# Designing a minibinder against a Lactobacillaceae methyltransferase

The target is a SAM-dependent methyltransferase from Lactobacillaceae.

Target sequence: MNDNKLIKSNQRVKAHGEVFTPVEIVDFMVEQPEIDEELNSLTATFFEPAAGEGAFLTELLKRKMQVAMRQSKSKKQYDENVLLALMSLYGVELLQDNVEMLVMNMIITFKSIYEQTMASVFSEKPTNAVLQSAKTIIMANMVQGNTLTKLNDKGEALLFSECN

Starting binder sequence: MPPLEIDPELLARYAELQARALAEYKKQPPGAPFSPELEAVLDELSEVYQEVQRQWDAIIEAARARR

Predicted structure:
């Protein structure tokens, strides 16, 4: 019933740089059937309007990469599916310093899981082109801006192919 | 026995590497490939991330199973 130890653990994660999903966010995701349904879809788009340093988006990425793994019978299929999963995630963050951390957190999450899965599940070496594509996708999909005005700090429109 | 917290030394190492990666990322010219320095930090960070995530997942799973 009580989450006091996990609340203290969440506070410690924040003290060491926010990179890991707090238990409250995990519980929220489990309790939302609509979010759970989208997490089990490889390509269903998720748009996070207040991305921060990426605690929520990195958890989404982890879960979608698990879906990609389960749907893949080969290295080739996994390479394709994991990029589709990554392309489905978008984030907007008001503060530029937070966007830079968001980008780094997404890249390391993707890289670490991709490399581990390739080695442990498929017994293969990572495809360098996939890792490079992931960097490009993340930097394109994680943008600095104001969700309410739909503008970045330079006054440019936020452009997402699947968003208004 | 489920872990009660992530190893503090491991977390400190992750935070140090994360800070170094961010510092190197800020030096990257727009559109350029990541520098060898940034790639080296990301490689080390990837190894540390895997153990940190394993410990975190165990904590989350234990919290969910407490009832």
């Amino acid at each position: 019933m009580n989450d006091n130890k996990l609340i203290k653990s969440n506070q410690r994660v924040k003290a060491h740089g926010e990179v890991f999903t707090p238990v409250e966010i995990v519980d929220f995701m489990v309790e939302q059937p609509e979010i759970d349904e989208e997490l089990n879809s490889l390509t269903a788009t998720f748009f996070e309007p207040a991305a921060g340093e990426g605690a929520f988006l990195t958890e989404l990425l982890k879960r979608k990469m698990q879906v990609a793994m389960r749907q893949s019978k080969s290295k080739k299929q996994y390479d394709e599916n994991v990029l589709l999963a990554l392309m489905s995630l978008y984030g907007v963050e008001l503060l530029q310093d937070n966007v830079e951390m968001l980008v780094m957190n997404m890249i390391i999450t993707f890289k670490s899981i991709y490399e581990q899965t390739m080695a442990s599940v498929f017994s293969e070496k990572p495809t360098n082109a996939v890792l490079q594509s992931a960097k490009t996708i993340i930097m394109a999909n994680m943008v600095q801006g104001n969700t309410l005005t739909k503008l970045n700090d330079k006054g440019e429109a936020l452009l997402f192919s699947e968003c208004n | 026995m489920p872990p009660l917290e992530i190893d503090p030394e491991l977390l400190a190492r992750y935070a140090e590497l994360q800070a170094r990666a961010l510092a190197e990322y800020k030096k990257q010219p727009p559109g350029a490939p990541f520098s060898p320095e940034l790639e080296a930090v990301l490689d080390e960070l990837s190894e540390v991330y895997q153990e940190v995530q394993r410990q975190w997942d165990a904590i989350i799973e234990a919290a969910r199973a407490r009832r």

All structures and effects on binding described here are a computer model's predictions, not measurements.

## Variant 1

What happens when L11F puts an aromatic ring in the binder's first helix?

Result: Predicted affinity decreases sharply. L11 rests against target H16, whereas F11 meets target F47, P49 and T147 in a shifted pose. Binder Y14 also loses target V19, and binder S46 loses target K111. The larger ring may not fit the original arrangement. The starting design remains the baseline.

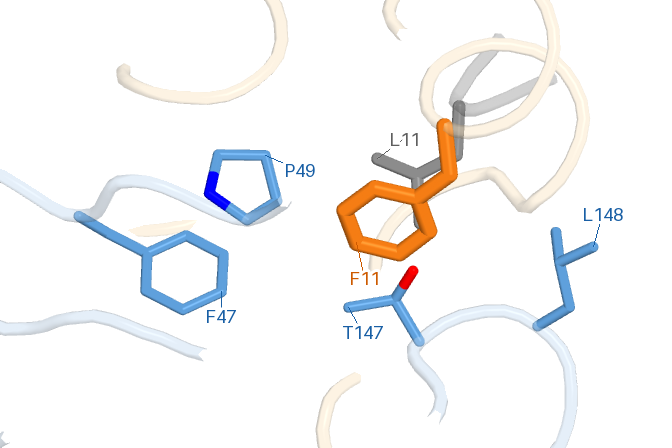
Binder L11F near target F47, P49 and T147, with the old side chain in gray, the new one in orange and target residues in blue. These views use one predicted model apiece and draw its polar contacts as dashes; the text goes by what most predictions agree on, which may be fewer bonds.

## Variant 2

How does the second helix respond when Q50M trades an amide for a sulfur-containing chain?

Result: The replacement is predicted to stabilize the complex. Q50 hydrogen-bonds to the backbone of target S112 and leans on Q116; M50 lies against both. That hydrogen bond goes, as does one from binder S46 to target E115. Nonpolar packing plausibly repays the loss, since exposed hydrogen bonds must compete with water. Q50M enters the baseline.

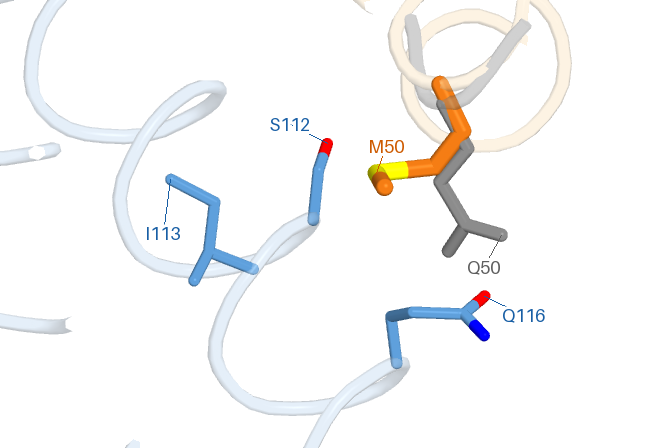
Binder Q50M beside target S112, I113 and Q116.

## Variant 3

What comes of pairing A21S in the first helix with Q53M in the second?

Result: Predicted affinity decreases, and the pose shifts. Binder residue 21 goes from grazing target M104 to grazing I25, while residue 53 leaves target K62 for F46 and F47. Methionine may prefer those rings to a charged neighbor, but the two effects cannot be separated. Neither replacement is kept.

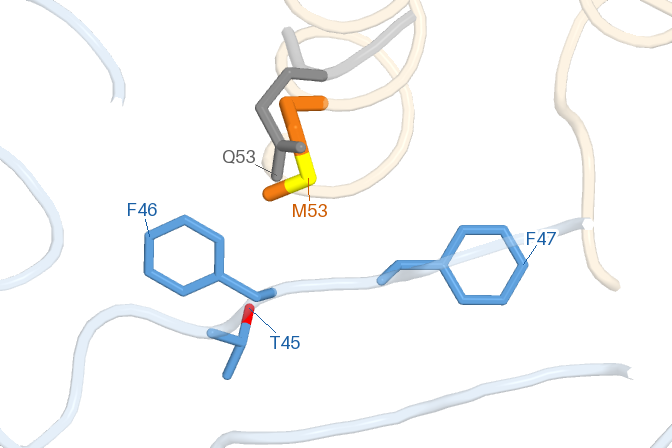
Binder Q53M with target T45, F46 and F47.

## Variant 4

Where do L4K, L38Y and I59N, three replacements of aliphatic binder residues, take the design?

Result: They are predicted to destabilize the complex severely, and no reliable pose emerges. Beforehand, L38 only brushes target M104, and L4 and I59 have no lasting target contact. These contacts do not explain the loss, though the residues might support the binder's own fold. The baseline stands.

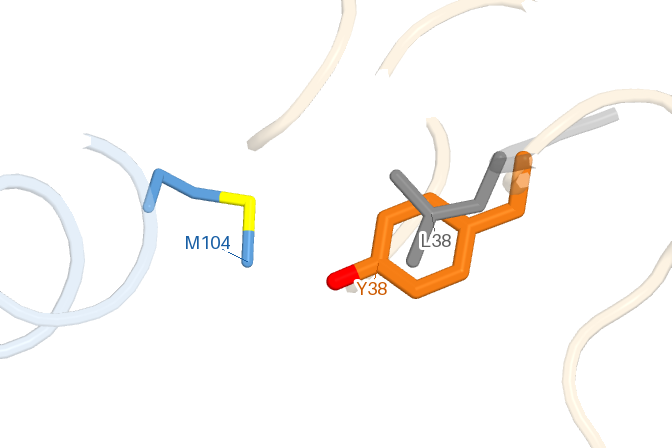
Binder L38Y overlaid near target M104.

## Variant 5

What is the combined effect of L4H, Y25L and D57E?

Result: There is a large decrease in predicted affinity. Binder Y25 spreads across target E100, V103, M104 and M139, but L25 sits by E24 and I25 in a different pose. Binder D57 forms a salt bridge with target K62, whereas E57 ends up near the like-charged target E38. Residue 4 stays off the interface. Losing the broad tyrosine ring is a plausible but unproven cause, and all three are discarded.

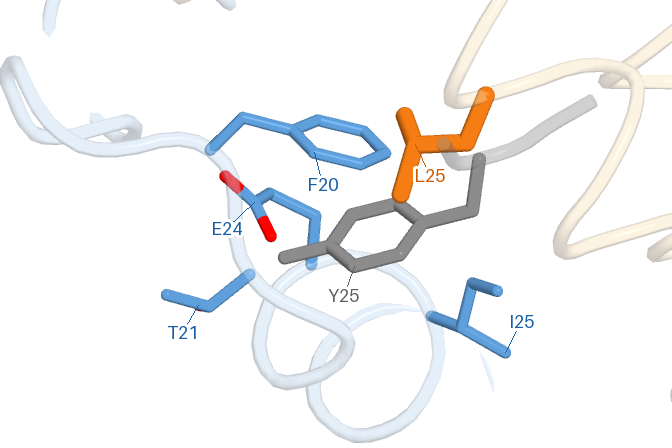
Binder Y25L with target F20, T21, E24 and I25.

## Variant 6

How does the binder fare with a positive charge from Y25R and a beta-branched side chain from L45I?

Result: The pair is predicted to destabilize the complex greatly. The binder adopts another pose, with R25 abandoning the tyrosine's patch for a salt bridge to target E24. Residue 45 moves from target I108 to M29. Both variants lacking Y25 dock differently, suggesting that the ring anchors the binder, although each carries other replacements. The baseline is unchanged.

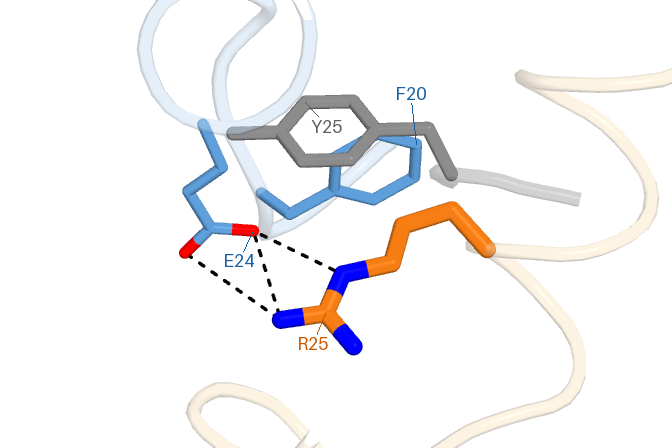
Binder Y25R near target F20 and E24.

## Variant 7

What does L42M do by straightening a branched side chain in the second helix?

Result: Predicted affinity decreases steeply. Binder L42 touches target K111, while M42 reaches I107 and I108 as well, and binder Q53 gains target F20. The contacts offer no explanation, a reminder that touching more residues need not improve a design. L42M is not adopted here.

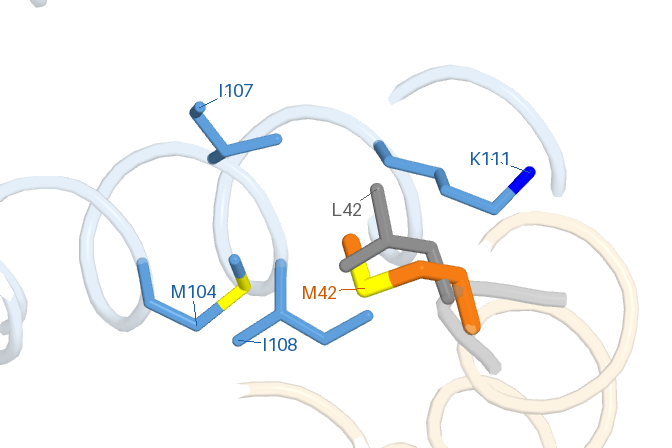
Binder L42M among target M104, I107, I108 and K111.

## Variant 8

And what if L42M comes with I6P, in the binder's N-terminal loop?

Result: Together they are predicted to stabilize the complex. M42 now covers target M104, I107, I108 and K111, where leucine meets only K111. Binder I60 gains target P22, while binder Y25 loses V103. Residue 6 has no persistent target contact in either form, yet it is the only difference from variant 7. Proline may act indirectly by stiffening the loop, but it is not tested alone. Both replacements join the baseline.

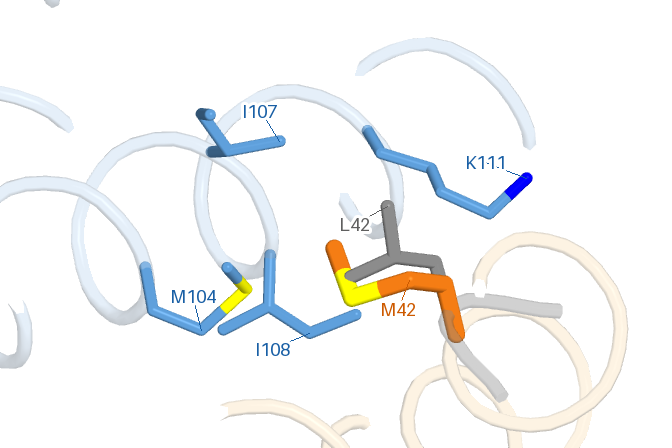
Binder L42M and target M104, I107, I108 and K111.

## Variant 9

What follows from S46Q and Y49F in the second helix, plus R67I at the binder's end?

Result: A strong decrease in affinity is predicted. S46 hydrogen-bonds to target S112, whereas Q46 merely rests against I108 and S112. Residue 49, without its hydroxyl, slides from target T109 and S112 to N105 and I108. I67 gives up the arginine's salt bridge with target D27. Binder Q18 also swaps its hydrogen bond from target N105 to E53. The lost polar contacts may have kept the helices aligned, but no single replacement can be blamed. None is retained.

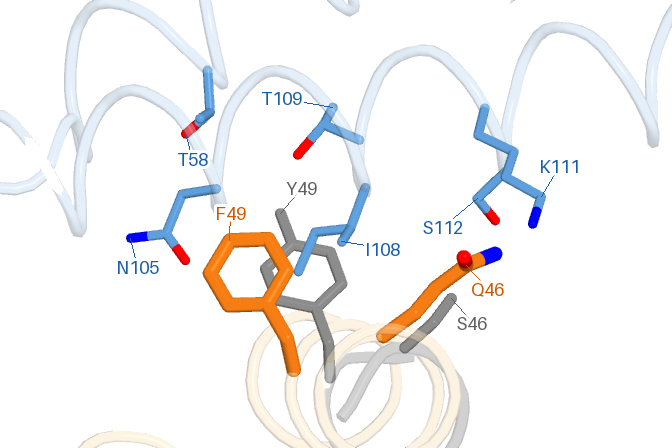
Binder Y49F and S46Q with target N105, I108, T109 and S112.

## Variant 10

What does F34L change in the loop between the binder's helices?

Result: This single replacement is predicted to destabilize the complex substantially. F34 lies against target I107, K135 and M139, while L34 keeps only K135. Leucine is also hydrophobic, so the phenyl ring's reach and flat shape probably matter. Minor packing gains elsewhere do not compensate, and F34 stays.

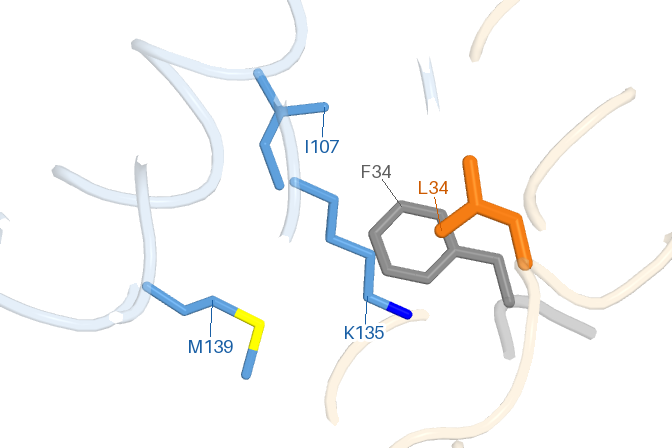
Binder F34L beside target I107, K135 and M139.

## Variant 11

How does the complex respond when K26I and D43N remove a charge from each binder helix?

Result: Predicted affinity decreases greatly, and the binder docks differently. K26 forms salt bridges with target D97 and E100, and D43 with target K111. Afterward, I26 contacts target V13 and N43 just skims F28. Charge pairing may help position the binder, though this variant cannot say which pairing counts. The baseline keeps both charges.

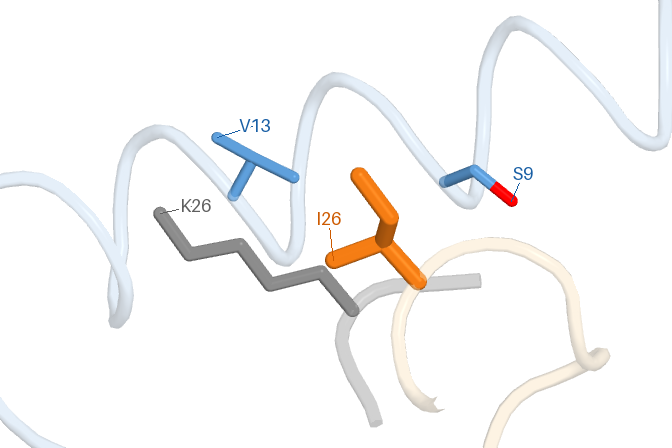
Binder K26I near target S9 and V13.

## Variant 12

What about adding a hydroxyl with F34Y and a charge with M42K?

Result: The complex is predicted to be heavily destabilized, with no dependable pose. In the baseline, F34 and M42 share target I107 and cover neighboring, largely nonpolar surfaces. Burying polar groups there could be costly, and K42 might repel target K111. Either replacement could be responsible, and both are dropped.

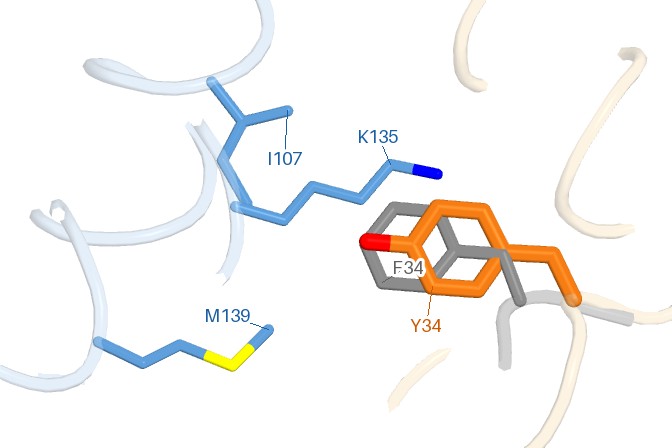
Binder F34Y overlaid near target I107, K135 and M139.

## Variant 13

What is the outcome of combining P2F, A21S and L45Q?

Result: Predicted affinity increases. The local contacts hardly change: binder residue 2 remains off the interface, S21 brushes target M104 as alanine does, and Q45 takes over leucine's contact with target I108. Elsewhere, binder Q18 gains target M101 and Y25 regains V103, while M42 loses I107 and R64 loses V30. The first helix may sit better, but no one replacement earns the credit. All three enter the baseline.

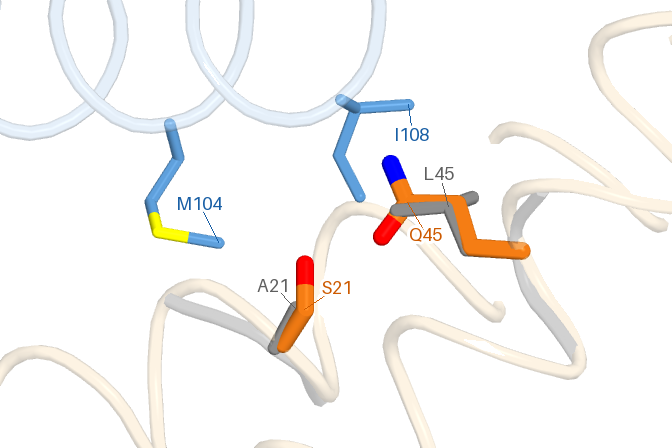
Binder L45Q and A21S beside target M104 and I108.

## Variant 14

How does the second helix handle M42W, Y49N and Q53F together?

Result: The set is predicted to destabilize the complex markedly. W42 adds target I107 and K135 to the methionine's contacts, but N49 scarcely reaches I108 and S112, which Y49 covers along with T109. F53 exchanges a hydrogen bond to target K62 for packing against K62, T109 and I113. Binder S46 also loses its hydrogen bond to target S112. The new rings apparently cannot offset these losses, or may themselves crowd the interface. The baseline holds.

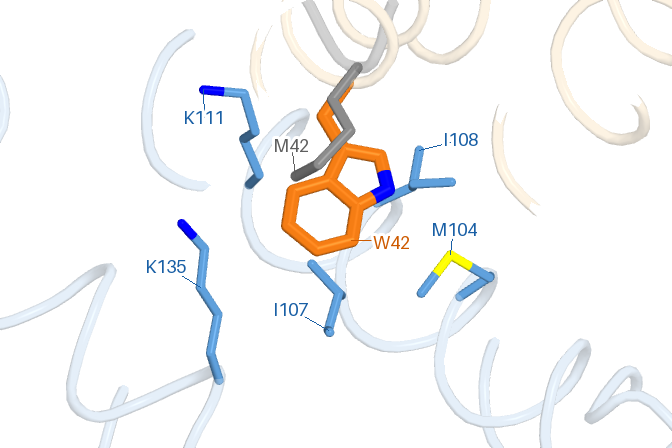
Binder M42W among target M104, I107, I108, K111 and K135.

## Variant 15

What happens when D43A trims the binder's aspartate to a methyl group?

Result: Predicted affinity is essentially unchanged. D43 pairs with target K111 but also sits near the negative E115; A43 only grazes K111. Removing an attraction and a repulsion together may cancel out. This makes K26I the likelier cause in variant 11, although asparagine is not tested alone at position 43. D43 stays.

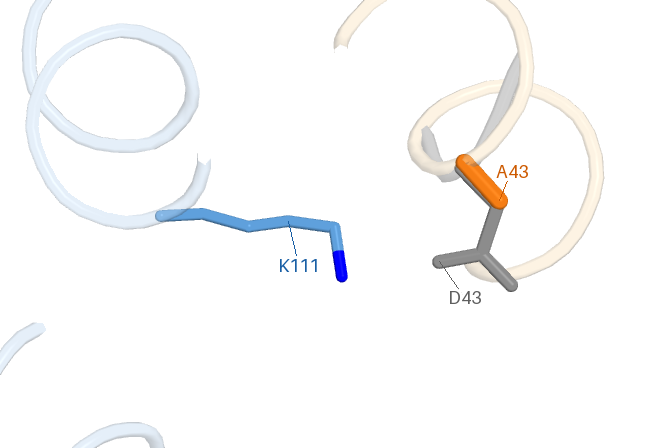
Binder D43A beside target K111.

## Variant 16

What does W56E do by exchanging a large ring for an acid late in the second helix?

Result: The predicted stability of the complex stays about level. W56 lies against target P22 and V23. E56 retains P22, and binder A63 picks up V23, perhaps making up the difference. The tryptophan seems dispensable in this setting, but with no gain the baseline keeps it.

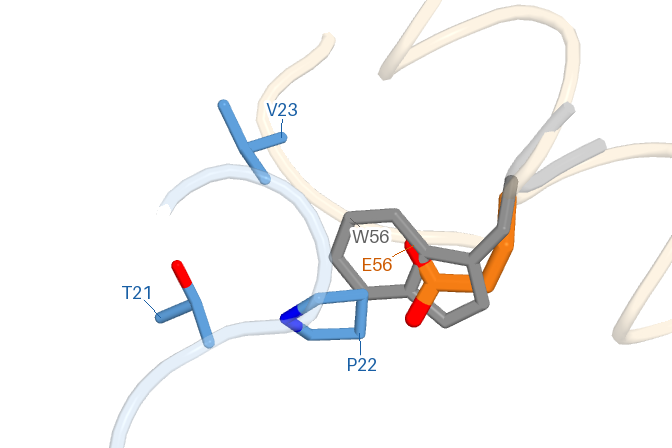
Binder W56E near target T21, P22 and V23.

## Variant 17

What do Q45M, W56S and I60F bring as a group?

Result: Predicted affinity decreases by a wide margin. M45 keeps the contact with target I108. S56 meets target F20 instead of P22 and V23, and F60 holds V23 and V26 but loses P22. The binder's N-terminal loop also engages the target, with E5 forming a salt bridge to R12 and both E5 and P6 touching F20. Uncovering target P22, which variant 16 still covers, may contribute, but no cause is isolated. None of the three is kept.

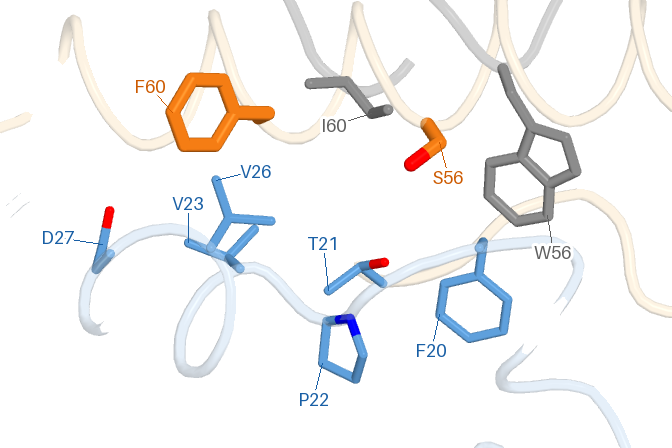
Binder I60F and W56S with target F20, P22, V23 and V26.

## The final design

The best design is variant 13, carrying P2F, I6P, A21S, L42M, L45Q and Q50M. Its predicted affinity is far higher than the starting design's, and its interface is modelled with confidence.

Final binder sequence: MFPLEPDPELLARYAELQARSLAEYKKQPPGAPFSPELEAVMDEQSEVYMEVQRQWDAIIEAARARR

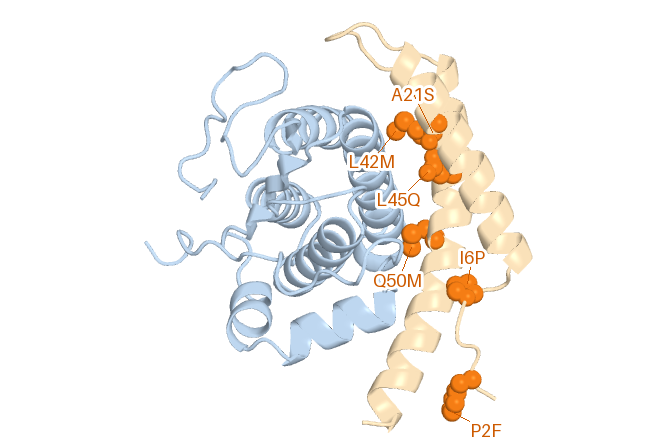
The final complex, with the target in pale blue, the binder in pale orange and side chains that differ from the start as orange spheres.

## What this target wants from a binder

The predictions favor aromatic rings over the target's nonpolar surface: binder F34 against I107, K135 and M139, and Y25 against V103, M104 and M139. The evidence is most direct for F34, where leucine alone causes a large predicted loss. Methionine is favored at binder position 50, against target S112 and Q116. At position 42 it is favored only in the company of I6P.

Around this core, the predictions favor keeping binder K26 opposite target D97 and E100, a small hydrogen-bonding S46 at target S112, and Y49 across target I108, T109 and S112. The best design also keeps binder Q18 bonded to target N105, Q53 and D57 at target K62, I60 over target P22, V23 and V26, and R64 and R67 at target D27. Support for these comes from combined replacements or from the modelled structure alone. Binder positions 43 and 56 look more forgiving, accepting alanine and glutamate respectively.

The predictions argue against shrinking the rings at binder positions 25, 34 and 49, putting phenylalanine at 11, adding polar groups at 34 and 42 together, or accepting new contacts at the cost of the established pose.